Biochemist: The target is 1,4-dihydroxy-2-naphthoyl-CoA hydrolase from Chlamydiia: MFLLGIEAMSFIYERIIRVQDTDATGVLYFANQLQISLEAFEEFMRMSGFSLTQMVEQRNFLLPIVHSEADYFLPITIGERVEVALNFTRIGTTSFTYSTELKREGELIGTASIVHVVYCPKRKQSQPIPEKLKSIIYKGEEK

The starting binder is a nanobody: DVQLVESGGGLVQPGGSLRLSCAASESIPSTQNMAWYRQGPGEQRELVAVIKSRNKGAYADSVKGRFTISRDNAKNMVYLLMSNLRPEDTAVYYCNRIFHDPWGQGTQVTVSS

Modelled complex:
């Protein structure tokens, strides 16, 4: 069940923890907290009308990740539903950062932060955030 | 062992504000998350707010928008500013590092008309 929170609030992505997401004890594997946070970003972009498929096909620019971090406060296990609240917390000229708060029934279980750079493969260097992408990111900006 | 002493609790009317303080016996590394927890009558202790040195605080939904966690590393202090208090915020409040023992005695917050 997806909840779209618009009360001047974060975009929320809902996710059920699956066996494939966990370590041998049935607890979410630490690296997959970053993967789930990236899922939230991709869903936000898709729902905002930005096609990652088209971006890849056109090869005008790419969005490599250059930094990530996560913090872990409570374990979460197979079958539990997590709500991932996503906000863009820094918007630079050629890069942007989004941060996620992961919650289970309103309890804070962890956080993540991911930095993307807008990269031009033709010139092999970073470039300014394209205006279409920038307008979408500002709609998700933390207030 | 780092000792943590909570203070600033009291009796307050609904809608009121309080500021809780947590004094640490020695400096806490900037990479260490500090947290406020609370435990209401007959309830399990729950995580309320978390802060790392340079980050914004993160909050449980039940308090987001009303509580603000902050940290002063120079003074070895962690704070919880509580506004628009409600009867369900009545609890003993504890300060600790994530996944650490032991717990302090806490500070009682009572919200009652």
């Amino acid at each position: 069940m997806f909840l779209l929170g618009i009360e001047a609030m974060s975009f929320i992505y809902e996710r059920i923890i699956r066996v494939q997401d966990t370590d041998a004890t049935g607890v979410l594997y630490f690296a997959n907290q970053l993967q789930i946070s990236l899922e939230a970003f991709e869903e936000f972009m898709r729902m905002s009308g930005f096609s990652l498929t088209q971006m890849v096909e056109q090869r005008n620019f790419l969005l490599p990740i250059v930094h990530s971090e996560a913090d872990y406060f409570l374990p979460i296990t197979i079958g539990e539903r997590v709500e991932v609240a996503l906000n863009f917390t820094r918007i630079g000229t050629t890069s942007f950062t989004y941060s996620t708060e992961l919650k289970r029934e309103g309890e804070l279980i962890g956080t993540a932060s991911i930095v993307h750079v807008v990269y031009c493969p033709k010139r092999k260097q970073s470039q300014p955030i394209p205006e279409k992408l920038k307008s979408i990111i500002y709609k998700g900006e933390e207030k | 062992d780092v000792q943590l002493v909570e203070s600033g609790g009291g009796l307050v009317q609904p809608g009121g504000s309080l500021r809780l303080s947590c004094a640490a016996s020695e400096s806490i590394p900037s990479t260490q998350n500090m947290a406020w927890y609370r435990q209401g009558p007959g309830e399990q202790r729950e995580l309320v707010a978390v802060i790392k040195s340079r980050n914004k605080g993160a909050y449980a939904d039940s308090v987001k928008g009303r509580f603000t966690i902050s940290r002063d590393n120079a003074k070895n202090m962690v704070y919880l500013l509580m506004s628009n208090l409600r009867p369900e915020d009545t609890a003993v409040y504890y300060c600790n590092r994530i996944f650490h023992d032991p717990w302090g005695q806490g500070t009682q917050v009572t919200v009652s008309s």

How does it sit?

Structural biologist: Structures and binding changes alike are computed, not measured. Numbering is sequential along each chain, not an antibody scheme. The binder's Leu47, Val50, Ile98 and Phe99 gather around target Phe73, while its Asn33 and Lys52 engage target Asp71. Binder Asp61 and Lys64 form salt bridges with target Lys103 and Glu101, respectively.

Biochemist: Against that baseline, how does the binder rank with Asn33 to Tyr, Gly57 to Ser and Phe99 to Leu?

Structural biologist: Far below it in predicted binding. Asn33 in CDR1 hydrogen-bonds to target Asp71, and both it and Phe99 in CDR3 touch target Phe73. The variant has no reliable pose, so I cannot single out a culprit.

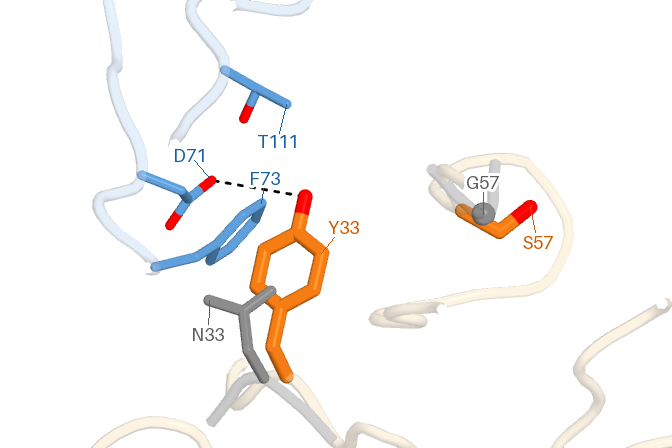
Asn33 to Tyr and Gly57 to Ser near target Asp71, Phe73 and Thr111, with old side chains gray, new ones orange and target residues blue. Each close-up shows one of several predicted models, with close polar atoms joined by dashes; the text counts only contacts that most of the models share.

Biochemist: Which way do Ala58 to Met, Tyr59 to Gly and Ile98 to Gln shift affinity?

Structural biologist: Sharply downward, the prediction says. The original residues meet target Leu108, Lys103 and Phe73, respectively. Polar glutamine may suit that ring poorly, but the new placement is too uncertain to tell.

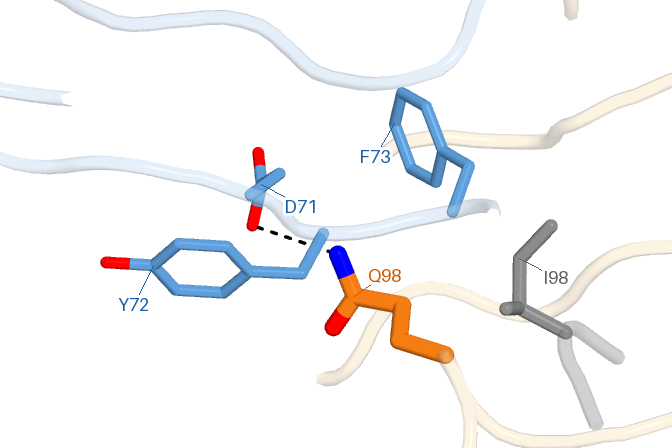
Ile98 to Gln beside target Asp71, Tyr72 and Phe73.

Biochemist: What would Val50 to Met, Lys56 to Asn and Gly57 to Asn, all in CDR2, do to binding?

Structural biologist: Probably weaken it greatly. Val50 rests against target Phe73, while the other two only graze the target. A longer methionine might crowd the ring, though no convincing pose emerges.

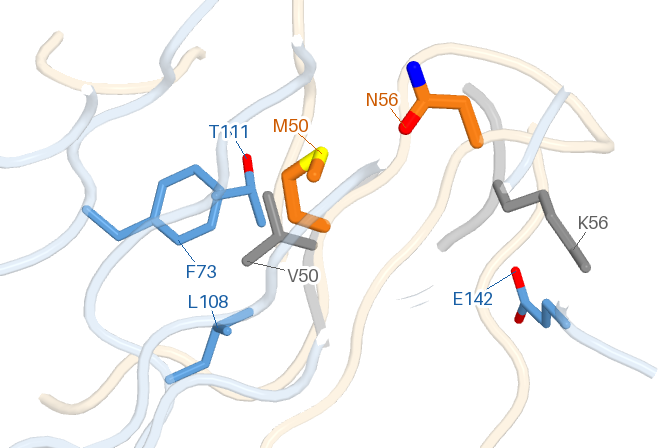
Val50 to Met and Lys56 to Asn with target Phe73, Leu108, Thr111 and Glu142.

Biochemist: Does combining Asn33 to Tyr, Tyr59 to Glu and Phe99 to Leu gain binding?

Structural biologist: No, it is predicted to lose heavily, again without a dependable pose. It shares Tyr33 and Leu99 with the first round, casting suspicion on that pair without isolating either.

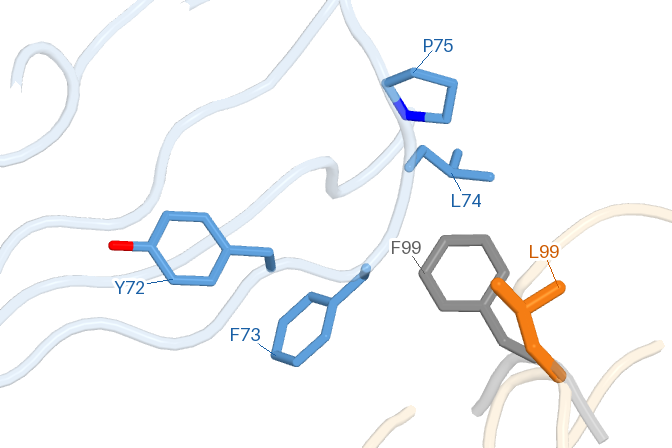
Phe99 to Leu, laid onto the earlier design's pose, near target Tyr72, Phe73, Leu74 and Pro75.

Biochemist: Where does Gly57 to Ser rank alone?

Structural biologist: About level with the baseline in predicted binding, so it is not kept. Serine, like glycine, just brushes target Glu101, although binder Lys56 gains a salt bridge to target Glu69. Serine alone therefore seems unlikely to explain the first round.

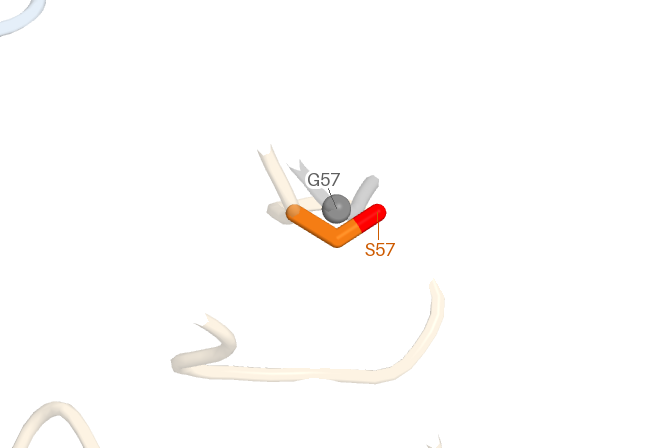
Gly57 to Ser, with no target residue close enough to draw.

Biochemist: And which way does Gly57 to Asn move affinity?

Structural biologist: Downward; affinity likely drops. Glycine's faint contact with target Glu101 gives way to an uncertain pose. Perhaps this part of CDR2 accommodates serine but not the larger amide.

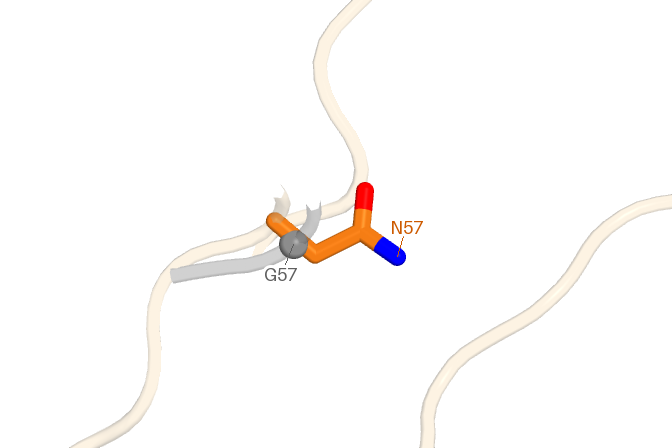
Gly57 to Asn, with no target residue within drawing range.

Biochemist: What do you expect from Asn33 to Val, Ser53 to Arg and Ile98 to Val?

Structural biologist: Probably stronger binding, and this becomes the baseline. Val33 trades the hydrogen bond for packing against target Asp71 and still touches Phe73, as does Val98. In CDR2, Arg53 forms a salt bridge to target Glu69, where serine had no stable partner. A positive charge plausibly suits that acidic strand, but the replacements share the credit.

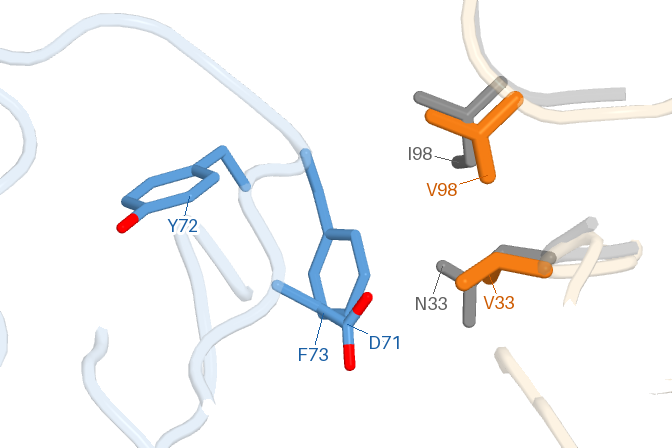
Asn33 to Val and Ile98 to Val beside target Asp71, Tyr72 and Phe73.

Biochemist: Is Gly57 to Ala a gain-of-binding variant?

Structural biologist: Yes, a predicted gain, and it is carried forward. Alanine itself makes no lasting target contact. Elsewhere, binder Leu47 moves from target Phe73 to Glu107, Lys52 gains a hydrogen bond to target Thr111, and some other packing is lost. I infer an indirect effect: a methyl group may steady the loop without asparagine's bulk.

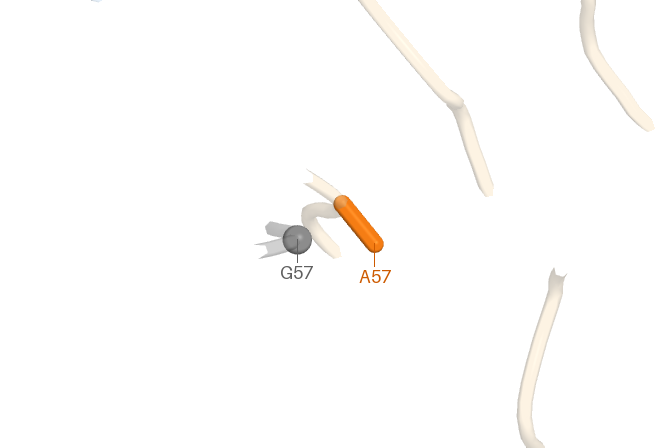
Gly57 to Ala, with no target residue near enough to show.

Biochemist: How does returning Arg53 to Ser rank?

Structural biologist: Far below the baseline, by prediction. In this background neither residue holds a steady target contact, and although binder Lys52 loses its bond to target Thr111, the contacts hardly explain so large a drop. Arginine may supply broader attraction to the acidic surface.

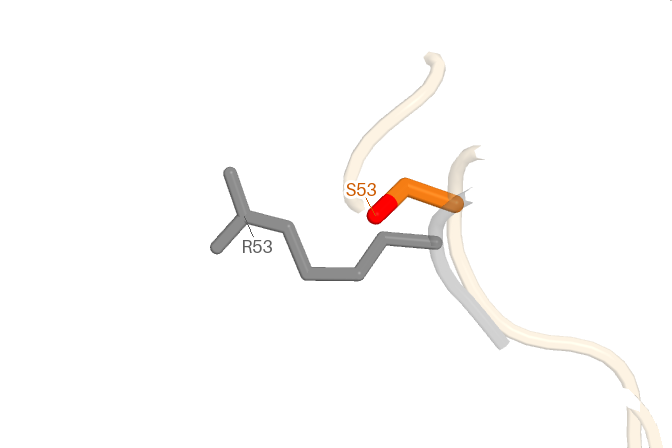
Arg53 to Ser, with no target residue close enough to appear.

Biochemist: Which direction for Ala58 to Leu, Val98 to Asp and Phe99 to Trp?

Structural biologist: Steeply down in expected affinity, with no trustworthy pose. In the baseline, Ala58 meets target Leu108, Val98 skims Tyr72 and Phe73, and Phe99 lies against Phe73, Leu74 and Pro75. Extra bulk or a charge beside those rings could be responsible.

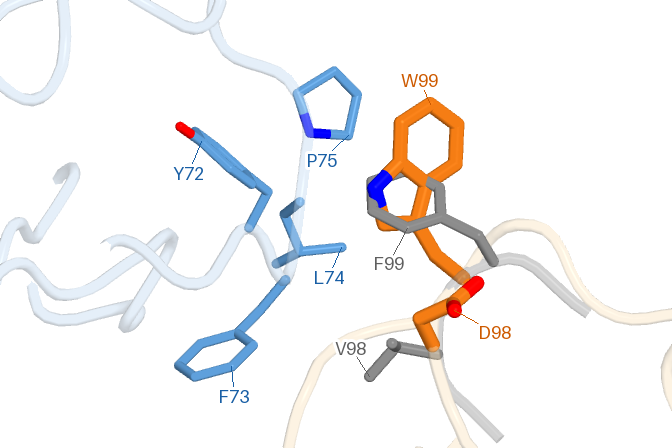
Phe99 to Trp and Val98 to Asp near target Tyr72, Phe73, Leu74 and Pro75.

Biochemist: What would Lys52 to Arg, Tyr59 to Lys and Phe99 to Tyr do?

Structural biologist: Probably weaken binding considerably. Arg52 bridges to target Glu69 and Asp71, but lysine's packing and its bond to Thr111 disappear, as does binder Arg54's bridge to Glu69. Lys59 keeps the backbone bond to target Lys103, while Tyr99 retains only Phe73. New salt bridges apparently need not repay what they displace.

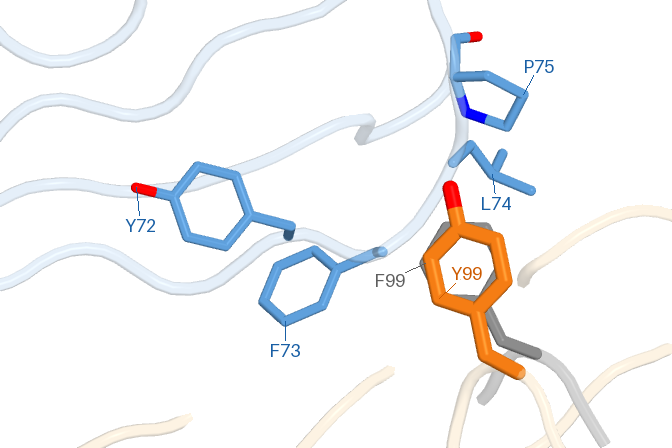
Phe99 to Tyr alongside target Tyr72, Phe73, Leu74 and Pro75.

Biochemist: Do Val33 to His, Arg54 to Lys and Tyr59 to Phe gain binding?

Structural biologist: No, the model has them losing it. His33 adds a hydrogen bond to target Asp71, and Phe59 preserves the backbone bond. Lys54, however, gives up arginine's salt bridge to target Glu69. Its shorter reach is a plausible cause, though not isolated.

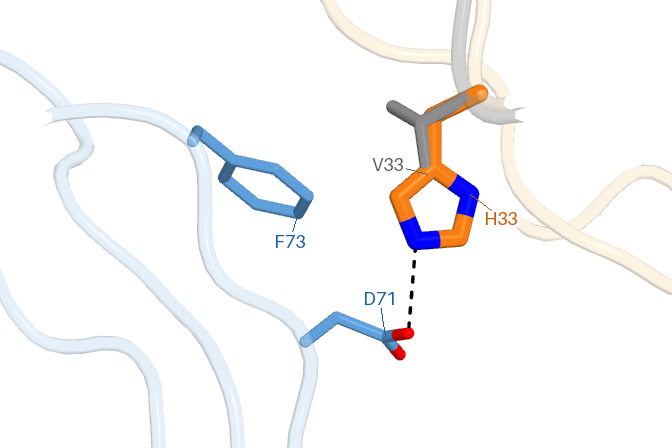
Val33 to His next to target Asp71 and Phe73.

Biochemist: Where do Lys52 to Met, Lys56 to Arg and Phe99 to Asn rank?

Structural biologist: Above the baseline in predicted binding, and all are kept. Met52 packs against target Asp71, Phe73 and Thr111, replacing lysine's hydrogen bond with a flexible nonpolar contact. Arg56 reaches target Glu142, where lysine had no firm partner. Asn99 exchanges ring packing for hydrogen bonds to the backbone of target Tyr72 and Phe73, a natural role for an amide. Any of these could contribute.

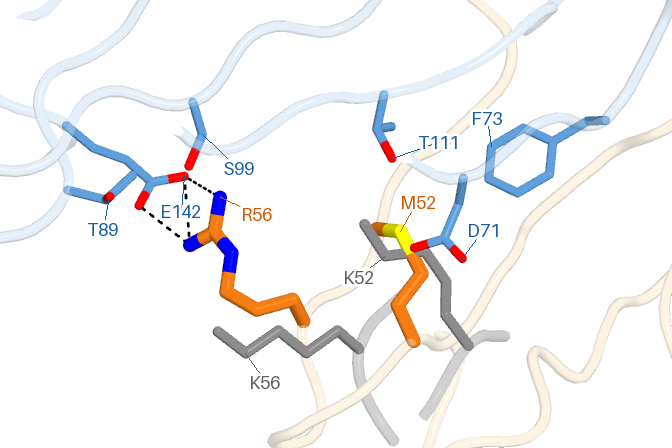
Lys52 to Met and Lys56 to Arg among target Asp71, Phe73, Thr111 and Glu142.

Biochemist: Which way does affinity go with Val33 to Asn, Met52 to Lys and Arg56 to Lys?

Structural biologist: It likely drops. Hydrogen bonds to target Asp71 and Thr111 return, but position 52 no longer touches Phe73 and position 56 loses Glu142. That suggests the packing and salt bridge together outweigh those bonds.

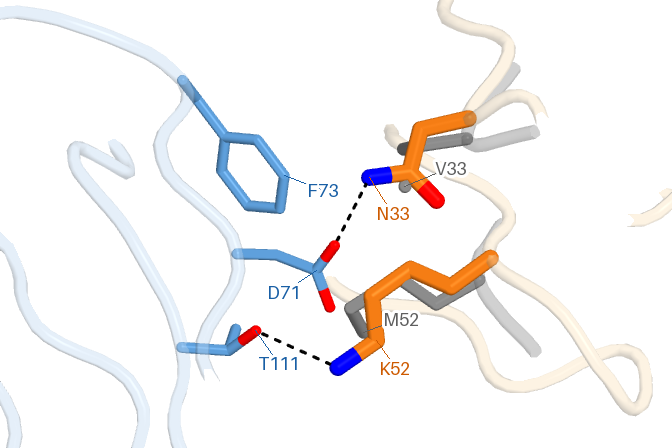
Met52 to Lys and Val33 to Asn near target Asp71, Phe73 and Thr111.

Biochemist: What would Ala58 to Gly do to binding?

Structural biologist: Probably weaken it. This CDR2 alanine nestles against target Glu101 and Leu108, which glycine scarcely reaches. The methyl group likely fills a small space, and may also restrain the backbone.

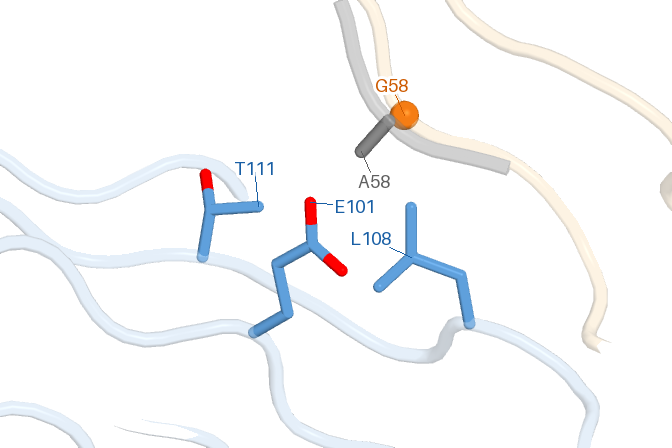
Ala58 to Gly beside target Glu101, Leu108 and Thr111.

Biochemist: Which design comes out best overall?

Structural biologist: The one carrying Val33, Met52, Arg53, Arg56, Ala57, Val98 and Asn99. Its predicted binding is far better than the start's, with moderate confidence in the interface.

Its sequence is: DVQLVESGGGLVQPGGSLRLSCAASESIPSTQVMAWYRQGPGEQRELVAVIMRRNRAAYADSVKGRFTISRDNAKNMVYLLMSNLRPEDTAVYYCNRVNHDPWGQGTQVTVSS

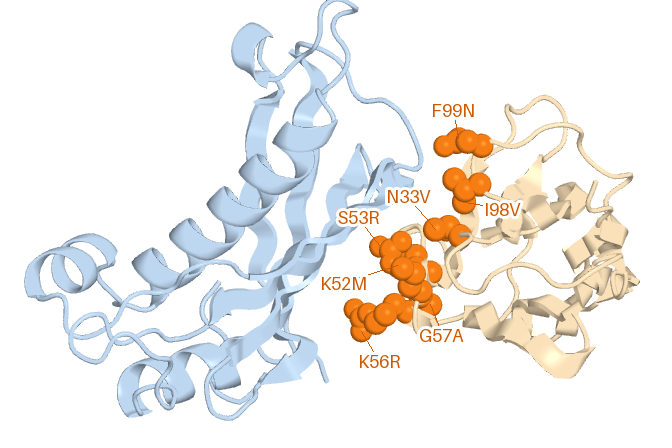
The whole final complex, with the target pale blue, the binder pale orange and side chains differing from the start as orange spheres.

Biochemist: So what does this target want from a binder?

Structural biologist: The predictions favor nonpolar side chains around target Phe73 and Asp71, supplied by binder Val33, Leu47, Val50, Met52 and Val98, with Asn99 bonding to the neighboring backbone. They favor arginines at binder positions 53, 54 and 56, facing target Glu69, Asp71 and Glu142. Binder Tyr59, Asp61 and Lys64 hold the region around target Lys103 and Glu101 throughout the retained designs.

Single replacements give the clearest support, for Arg53, Ala57 and Ala58. Avoid serine at 53, asparagine at 57 and glycine at 58. More tentatively, since these changes only appear in combinations, avoid bulky residues at 33 and 58, polar ones at 98, and lysine in place of the arginines.